# A nanobody against a Mut7-C RNase domain-containing protein

This site on the Mut7-C RNase domain-containing protein posed a mixed chemical problem. Aromatic and aliphatic side chains, which are best buried, lay among carboxylates, amides and exposed backbone, which need polar partners once water is displaced. A binder had to accommodate both.

Target sequence: MTKIIVDGMLGNVAKWLRLLGIDTYYERDLEDDKLIELASKYNAILITGDEELSFKAFRKNIKVILLKNKLTKKSMIKKVLSELNINKNNLEIGSRCIRCNNLLKPIDKNLISNKLPKKIIENNDEFWYCDKCDKIYWYGSHWRNIEKELNEILA

Starting nanobody (VHH): QVQLVESGGGVVQTGDSLMLSCTVSGHTVSSLSVGWFRQTPRKQREFVAAIRRILSSKIYGNSVKGRFTVSRDNAKNMVYLRMNSLKPEDTAVYFCAVGENLLKDGRSPDDYDYWGQGTQVTVSS

This is the structural model for those sequences.
């Protein structure tokens, strides 16, 4: 499985990749040398918008995807998917916590019924949980709100 | 070429359980939305159950909720419908369907691209 490390300046890209179910390492405020060290250690692909970091990593035989600042977020994500040769039909969309990258776990509705508005509990049968972030997920309006953008990225 | 073959239909009595299977070839089930529909002679095709691409979330028609369970086995490339507490009203031809468009709700036949030929389930009094 290809490991991916995203530069701290590309937090929105990292969140979108996680939304698509892609295992994406991202930490805000990592220094360039640490990013290179981690990419080398894990044989990971480095994703950055920083040309200087890209060049430095390339010289150390680290595979790099450079996302220039003129690209829209949609174009950046499409470029990443293309360069990783990801088959869009194999994505496990929604399987990961967008905050911490952990795989989400199913959770019984009864265990969380008092943590969410009654309407959400009444209208949904399945819930997922990130035990690291203490965050509950379900198929709701946030997916419908990004539907157009998601279709365009995956088209 | 994507092909779907349903199996497991038959004649059962009220209160019985039955499990339908759908074998998918020519595509990877984990990358698809999957659904079950049923049709009786007097009615249009009725939504039974689905698994969406997003979150692999499961949805059920109101008439089967709590009695039926949809599932899939990605390793075997198969889709299942377990039907418990069967009633005469569940008598129908059951169709397995899959769709490539991940953003469809999954309740409409138009959300799906490929269909099986159906398997008959008959529930006697």
């Amino acid at each position: 499985m290809t490991k991916i490390i995203v530069d701290g300046m590309l937090g929105n890209v990292a969140k979108w990749l996680r939304l698509l179910g892609i295992d994406t390492y991202y930490e805000r405020d990592l220094e360039d040398d640490k990013l290179i060290e981690l990419a080398s250690k894990y044989n990971a692909i480095l994703i950055t918008g920083d040309e200087e970091l890209s060049f430095k990593a390339f010289r150390k035989n680290i595979k790099v995807i450079l996302l220039k600042n003129k690209l829209t977020k949609k174009s950046m994500i499409k470029k990443v998917l293309s360069e990783l040769n990801i088959n869009k039909n194999n994505l496990e969309i929604g399987s990961r916590c967008i905050r911490c990258n952990n795989l989400l776990k199913p959770i019984d509705k009864n265990l969380i019924s008092n943590k969410l508005p009654k309407k959400i509990i009444e209208n949904n049968d399945e819930f997922w949980y990130c035990d690291k972030c203490d965050k509950i997920y379900w198929y709701g309006s946030h997916w419908r709100n990004i539907e157009k953008e998601l279709n365009e990225i995956l088209a | 070429q994507v092909q779907l073959v349903e199996s497991g239909g038959g004649v059962v009595q009220t209160g019985d359980s039955l499990m339908l299977s759908c074998t998918v070839s020519g595509h990877t089930v984990s990358s698809l939305s999957v659904g079950w529909f049923r049709q009786t002679p007097r009615k249009q095709r009725e939504f039974v159950a689905a698994i969406r691409r997003i979150l692999s979330s499961k949805i059920y028609g109101n008439s089967v909720k709590g009695r039926f369970t949809v599932s899939r086995d990605n390793a075997k490339n198969m889709v299942y419908l377990r039907m418990n507490s069967l009633k005469p009203e569940d008598t129908a031809v059951y169709f397995c369907a899959v769709g490539e468009n991940l953003l469809k709700d999954g309740r409409s036949p138009d959300d799906y691209d490929y269909w099986g030929q159906g398997t008959q389930v008959t529930v006697s009094s």

The structures and effects described here are a model's predictions, plausible but untested by experiment. Numbering runs sequentially along each chain rather than following an antibody scheme. All mutations were in the binder, and each mutant was compared with its parent, the best design up to that point.

## S31T

The binder's Ser31, in CDR1, rested against the target's Asn89. Introducing S31T left predicted affinity about the same, so the parent was kept. Threonine made the same contact, and its extra methyl group apparently added little.

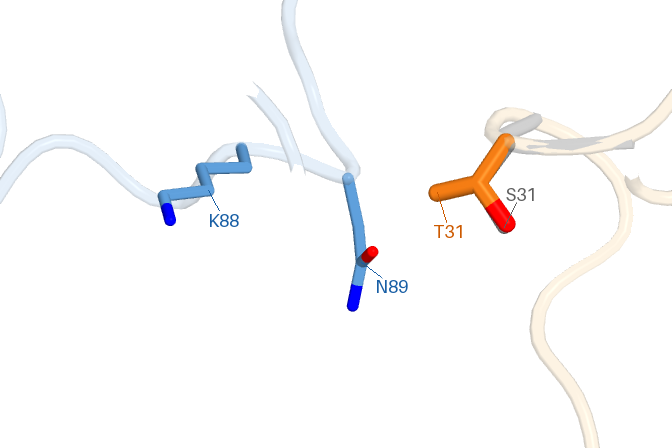
S31T near target Lys88 and Asn89, with the old binder laid onto the new pose, the old side chain gray, the new one orange and target residues blue. Each close-up shows one of several predicted models, with close polar atoms joined by dashes; only those that persist from model to model count as bonds in the text.

## S31P/R52Y/K58F

Ser31 was changed along with two CDR2 residues: Arg52, which lay against the target's Tyr139, and Lys58, whose backbone hydrogen-bonded to the target's Glu126. Modeling suggested that the binder lost affinity, and the mutant was dropped. It could not be placed reliably on the target. Removing two positive charges near an acidic surface may have hurt, as may proline's backbone constraint.

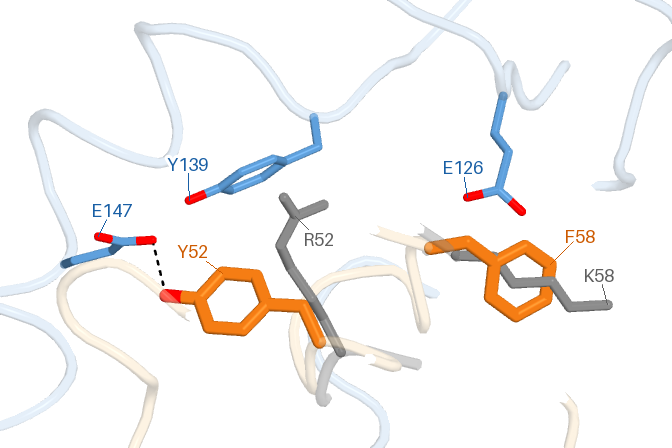
R52Y and K58F with target Glu126, Tyr139 and Glu147.

## S31D/S57F/N101A

Besides Ser31, this mutant altered Ser57 in CDR2, which grazed the target's Glu126, Trp128 and Tyr139, and Asn101 in CDR3, which grazed its Asn151. Together, the mutations pushed predicted binding sharply downward and were discarded. No dependable complex emerged, so the new charge, the bulky ring and the lost amide all remained possible causes.

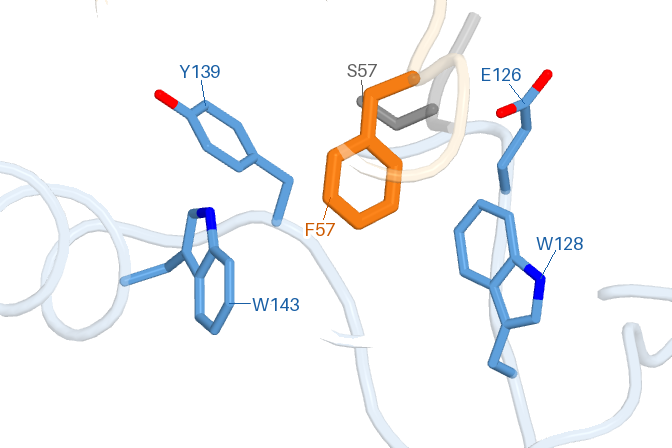
S57F with target Glu126, Trp128, Tyr139 and Trp143.

## S31N/K58N/E100L

Ser31 and Lys58 contacted the target's Asn89 and Glu126, respectively, while Glu100 in CDR3 had no consistent partner. Judging by the model, this combination probably impaired binding severely, and the parent stayed. The mutant's position on the target was uncertain, leaving no contacts to explain the loss.

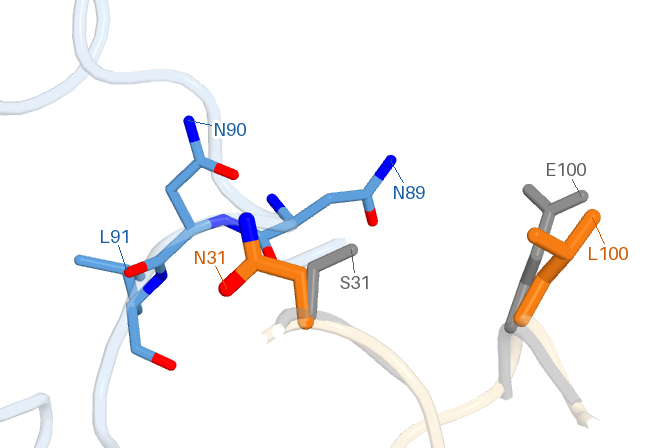
S31N and E100L near target Asn89, Asn90 and Leu91, with the mutant laid onto the earlier design's pose.

## I54N

Ile54 in CDR2 sat against the target's Tyr139 and Trp143. For predicted binding, I54N was strongly detrimental, and it was rejected. The model found no convincing pose. This single mutation suggested that the two rings need a nonpolar neighbor, since an amide there would shed water with little compensation.

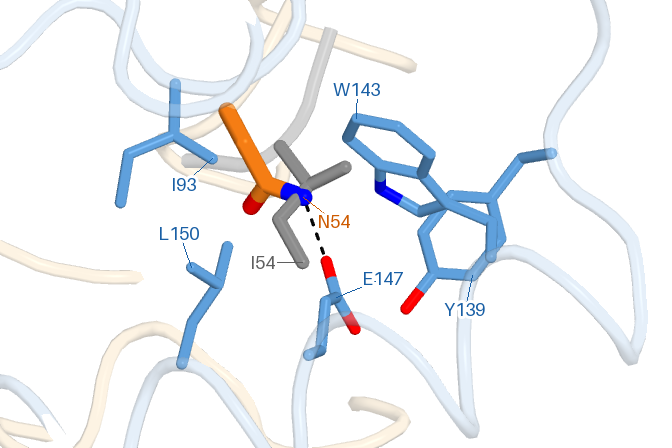
I54N with target Ile93, Tyr139, Trp143, Glu147 and Leu150.

## S57M/K58H

Ser57 only skimmed the target's Glu126, Trp128 and Tyr139, and Lys58 held Glu126 through its backbone. Introducing S57M/K58H greatly raised predicted affinity, and this mutant became the parent.

Met57 settled against Trp128 and Tyr139. His58 kept the backbone bond, added another hydrogen bond to Glu126 and leaned against it. Nearby, the binder's Arg52 traded packing against Tyr139 for a hydrogen bond to it and formed a salt bridge with the target's Glu147, which Ile54 now also touched. The binder's Arg53 lost its bond to the target's Lys88 backbone, and Leu102 lost contact with the target's Leu154. Flexible methionine plausibly fitted the aromatic surface while histidine supplied a polar partner, but neither was tested alone.

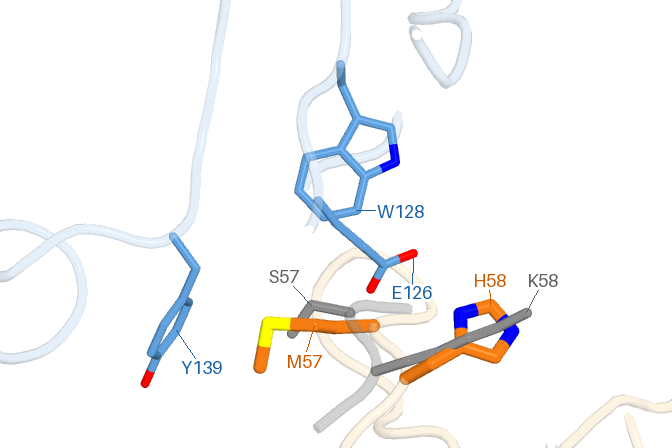
S57M and K58H with target Glu126, Trp128 and Tyr139.

## L55Y/E100F/L102Y

Leu55 in CDR2 made a backbone-to-backbone hydrogen bond with the target's Ile93 and contacted its Gly94, Trp128, Tyr139 and Trp143. In CDR3, Glu100 now brushed the target's Asn89, and Leu102 touched Ile93. Modeling suggested that the binder gained affinity, and all three mutations were carried forward.

Tyr55 kept leucine's contacts, reached the target's Tyr137 and Trp138, and hydrogen-bonded to Trp143. Phe100 lay against Asn89, and Tyr102 spanned the target's Ile93, Leu150 and Leu154. In CDR1, His27, Ser30 and Ser31 gained hydrogen bonds to the target's Asn90, Glu92 and Asn89 backbone, respectively. The binder's Arg53 gave up a bond to that backbone, and Leu103 left Leu150. The larger rings probably filled the interface better, though their separate shares were unresolved.

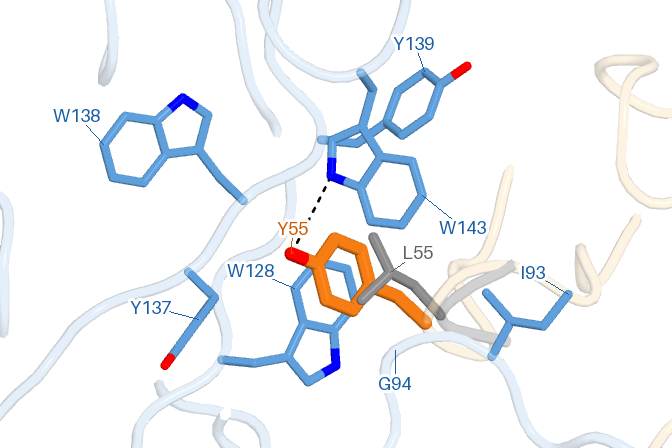
L55Y with target Ile93, Gly94, Trp128, Tyr137, Trp138, Tyr139 and Trp143.

## Y55T/Y102F

Tyr55 occupied the target's aromatic cluster, and Tyr102 covered its Ile93, Leu150 and Leu154. Replacing both drove predicted binding steeply downward, so the tyrosines stayed. No reliable pose was obtained. Losing the whole ring at 55 seemed a likelier cause than losing a hydroxyl at 102, but this pair could not separate them.

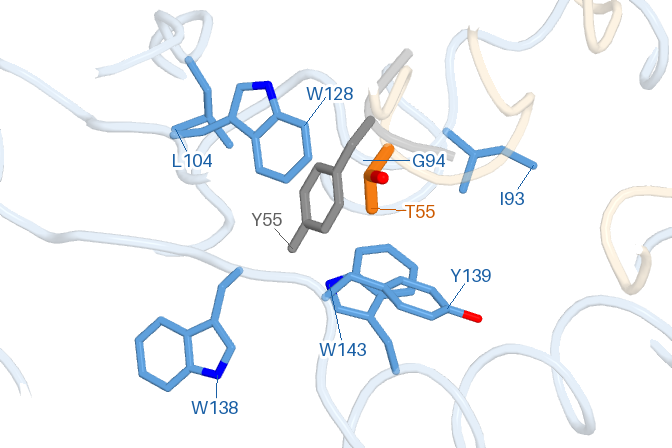
Y55T with target Ile93, Gly94, Leu104, Trp128, Trp138, Tyr139 and Trp143.

## S33A

Ser33 in CDR1 made no persistent contact with the target. According to the model, S33A probably improved binding, and it joined the parent. Ala33 had no steady target partner either, so contacts did not explain the gain. An effect on the binder's own loop packing was one possibility.

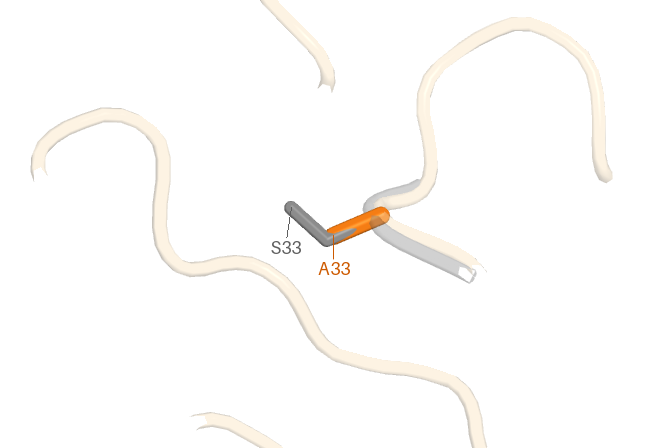
S33A, with no target residue close enough to be drawn.

## S30L/Y55Q

Ser30 hydrogen-bonded to the target's Glu92, while Tyr55 both packed and hydrogen-bonded in the aromatic cluster. For modeled binding, S30L/Y55Q was highly detrimental and was set aside.

Leu30 touched Glu92 without a hydrogen bond. Gln55 kept the bonds to the target's Ile93 and Trp143 but lost Tyr137, Trp138 and Tyr139. The binder's Arg52 also lost its bonds to Tyr139 and Glu147, and Ile54 slipped off Glu147. Hydrogen bonding at 55 seemed insufficient without the ring, although S30L may have contributed.

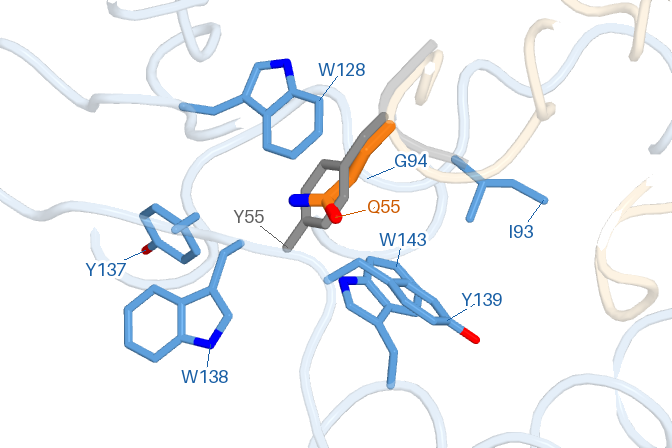
Y55Q with target Ile93, Gly94, Trp128, Tyr137, Trp138, Tyr139 and Trp143.

## Y55F

This mutation removed only the hydroxyl of Tyr55, a residue hydrogen-bonded to the target's Trp143. Introducing Y55F lowered predicted affinity substantially, and tyrosine was retained.

Phe55 kept the backbone bond and most of the packing, but lost the Trp143 hydrogen bond and contact with the target's Trp138. Farther away, the Ser30 bond to the target's Glu92 and the Tyr102 contact with its Leu150 disappeared. The hydroxyl therefore seemed to fix the ring in place and perhaps help align the other loops.

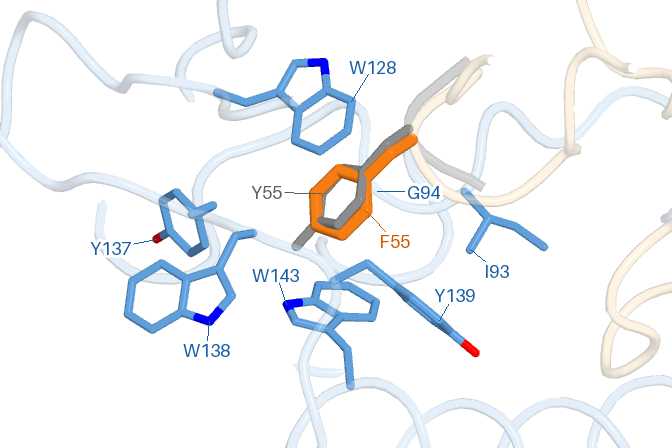
Y55F with target Ile93, Gly94, Trp128, Tyr137, Trp138, Tyr139 and Trp143.

## Y55I/L103N

Tyr55 was changed together with Leu103, which lay against the target's Glu147 and Asn151. Modeling suggested a loss of affinity, and the parent stood.

Ile55 kept the backbone bond but lost the target's Tyr137 and Trp138 and the hydrogen bond to Trp143. Asn103 left Glu147 and hydrogen-bonded to Asn151, which the binder's Tyr102 now also touched. These new contacts apparently did not make up for the lost ones.

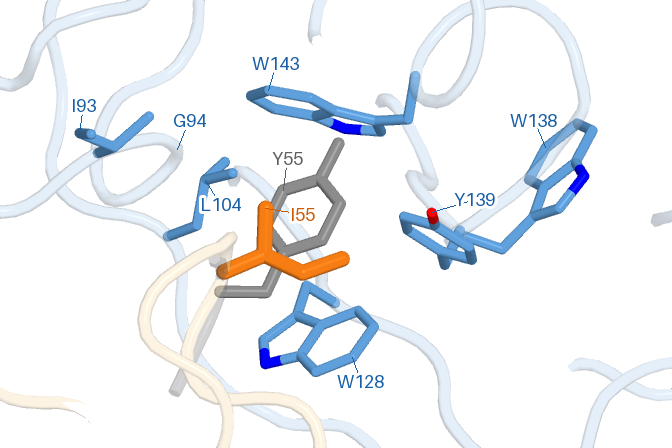
Y55I with target Ile93, Gly94, Leu104, Trp128, Trp138, Tyr139 and Trp143.

## H27S

His27 in CDR1 hydrogen-bonded to the target's Asn90. H27S pushed predicted binding downward and was not kept. Ser27 made no lasting contact, and the binder's Ser30 lost its bond to the target's Glu92. Serine was probably too short to reach Asn90, which may have loosened the loop.

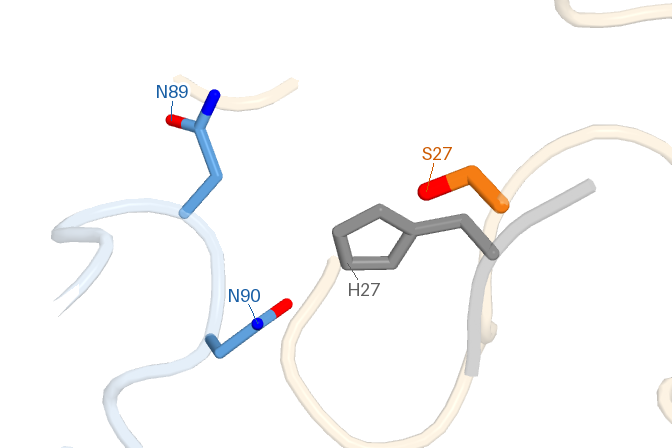
H27S with target Asn89 and Asn90.

## F100P/L103A

Phe100 rested against the target's Asn89, and Leu103 against its Glu147 and Asn151. In the model, this pair probably weakened binding a great deal, so it was rejected.

Pro100 scarcely reached Asn89. Ala103 touched the target's Leu150 and made a backbone hydrogen bond to Asn151, but left Glu147. CDR1 lost the His27 and Ser30 hydrogen bonds and the Ser31 contact with the target's Asn90. Smaller side chains or proline's rigidity may have disturbed how CDR3 supported CDR1.

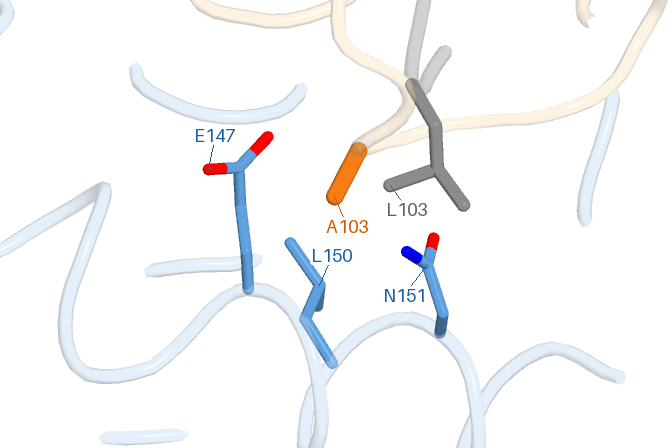
L103A with target Glu147, Leu150 and Asn151.

## L103Q

Here Leu103, beside the target's Glu147 and Asn151, was changed alone. For predicted binding, L103Q was roughly neutral, and leucine stayed. Gln103 touched both residues only lightly, while the binder's Tyr102 gained a hydrogen bond to Asn151. That bond may have offset looser packing along this polar stretch of helix.

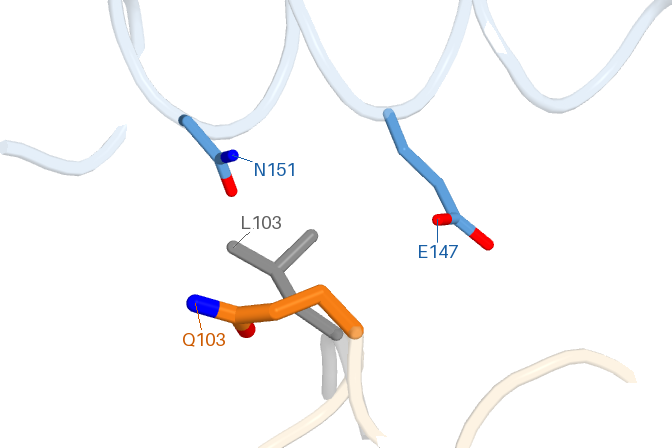
L103Q with target Glu147 and Asn151.

## S30L/Y55R

Ser30 bonded to the target's Glu92, and Tyr55 sat among its aromatic residues. Introducing S30L/Y55R sharply lowered predicted affinity, and neither mutation was kept. The model could not settle on a complex. Burying arginine's charge may have been costly, but the loss of the Ser30 hydroxyl confounded that reading.

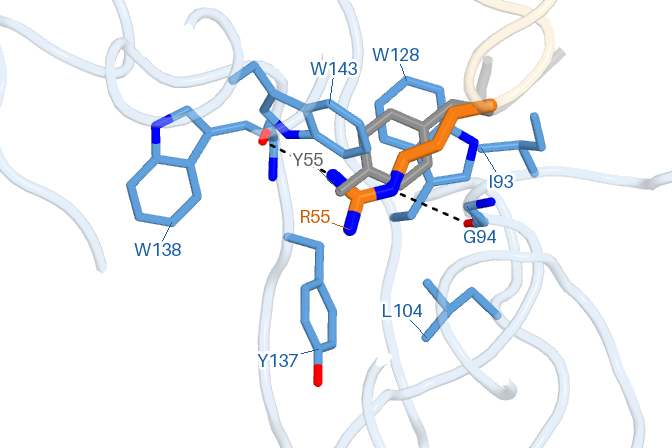
Y55R with target Ile93, Gly94, Leu104, Trp128, Tyr137, Trp138 and Trp143.

## R53F/I54L/Y55S

Arg53 hydrogen-bonded to the backbone of the target's Lys88 and Leu91 and touched Asn89. Ile54 contacted the target's Tyr139, Trp143 and Glu147, next to Tyr55 in the aromatic cluster. Modeling suggested a large loss of affinity, and the mutant was discarded. Its pose was unreliable. Removing both arginine's donors and tyrosine's ring was a plausible cause, and I54L could not be judged separately.

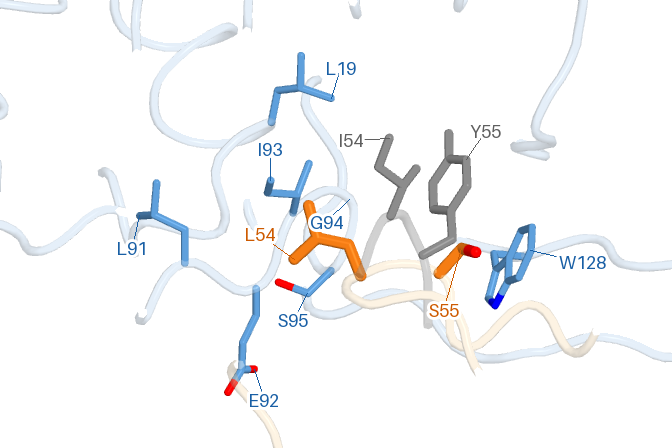
Y55S and I54L near target Leu91, Glu92, Ile93, Gly94 and Trp128, with the mutant laid onto the earlier design's pose.

## Y55T

Tyr55, with its contacts to the target's Ile93, Gly94 and aromatic cluster, was now replaced by threonine alone. This sent predicted binding far downward, and the parent was kept. Again no trustworthy pose emerged. Threonine's hydroxyl probably sat too close to the backbone to replace tyrosine's, and this mutation could by itself account for the earlier Y55T/Y102F result.

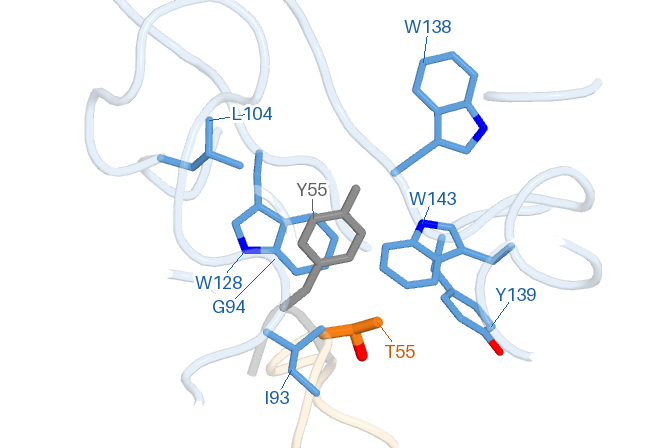
Y55T with target Ile93, Gly94, Leu104, Trp128, Trp138, Tyr139 and Trp143, with the mutant laid onto the earlier design's pose.

## What the predictions favor at this site

The best design carried S33A/L55Y/S57M/K58H/E100F/L102Y. Its interface was modeled with confidence, and it was predicted to bind far better than the starting nanobody.

Final sequence: QVQLVESGGGVVQTGDSLMLSCTVSGHTVSSLAVGWFRQTPRKQREFVAAIRRIYSMHIYGNSVKGRFTVSRDNAKNMVYLRMNSLKPEDTAVYFCAVGFNYLKDGRSPDDYDYWGQGTQVTVSS

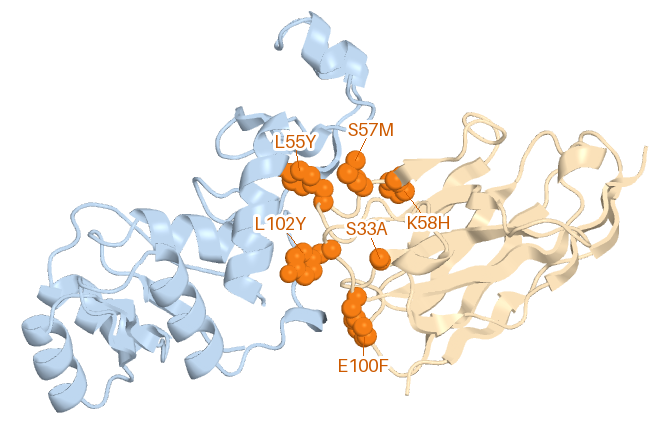
The final complex, with the target pale blue, the binder pale orange and side chains that differ from the start shown as orange spheres.

The predictions favored a CDR2 anchor in the target's aromatic cluster. Binder position 55 wanted tyrosine, with its backbone paired to Ile93, its ring among the aromatics and a hydrogen bond to Trp143. Nonpolar Ile54 and Met57 flanked it, with Met57 supported only jointly with His58.

Around that anchor, the favored design gave polar groups partners. Binder Arg52 met target Tyr139 and Glu147, Arg53 met the Lys88 and Leu91 backbone, His58 met Glu126, and framework Lys65 met Asp125. In CDR1, His27 and Ser30 bonded to target Asn90 and Glu92, and alanine was preferred at 33. In CDR3, rings at 100 and 102, adopted together with Tyr55, covered target Asn89 and the Ile93, Leu150 and Leu154 patch. Position 103 tolerated glutamine, and position 31 tolerated threonine in the starting design.

The predictions argued most clearly against asparagine at 54, serine at 27 and replacing Tyr55, even with phenylalanine. Leucine at 30 and proline at 31 or 100 also fared poorly, though only in combination with other mutations.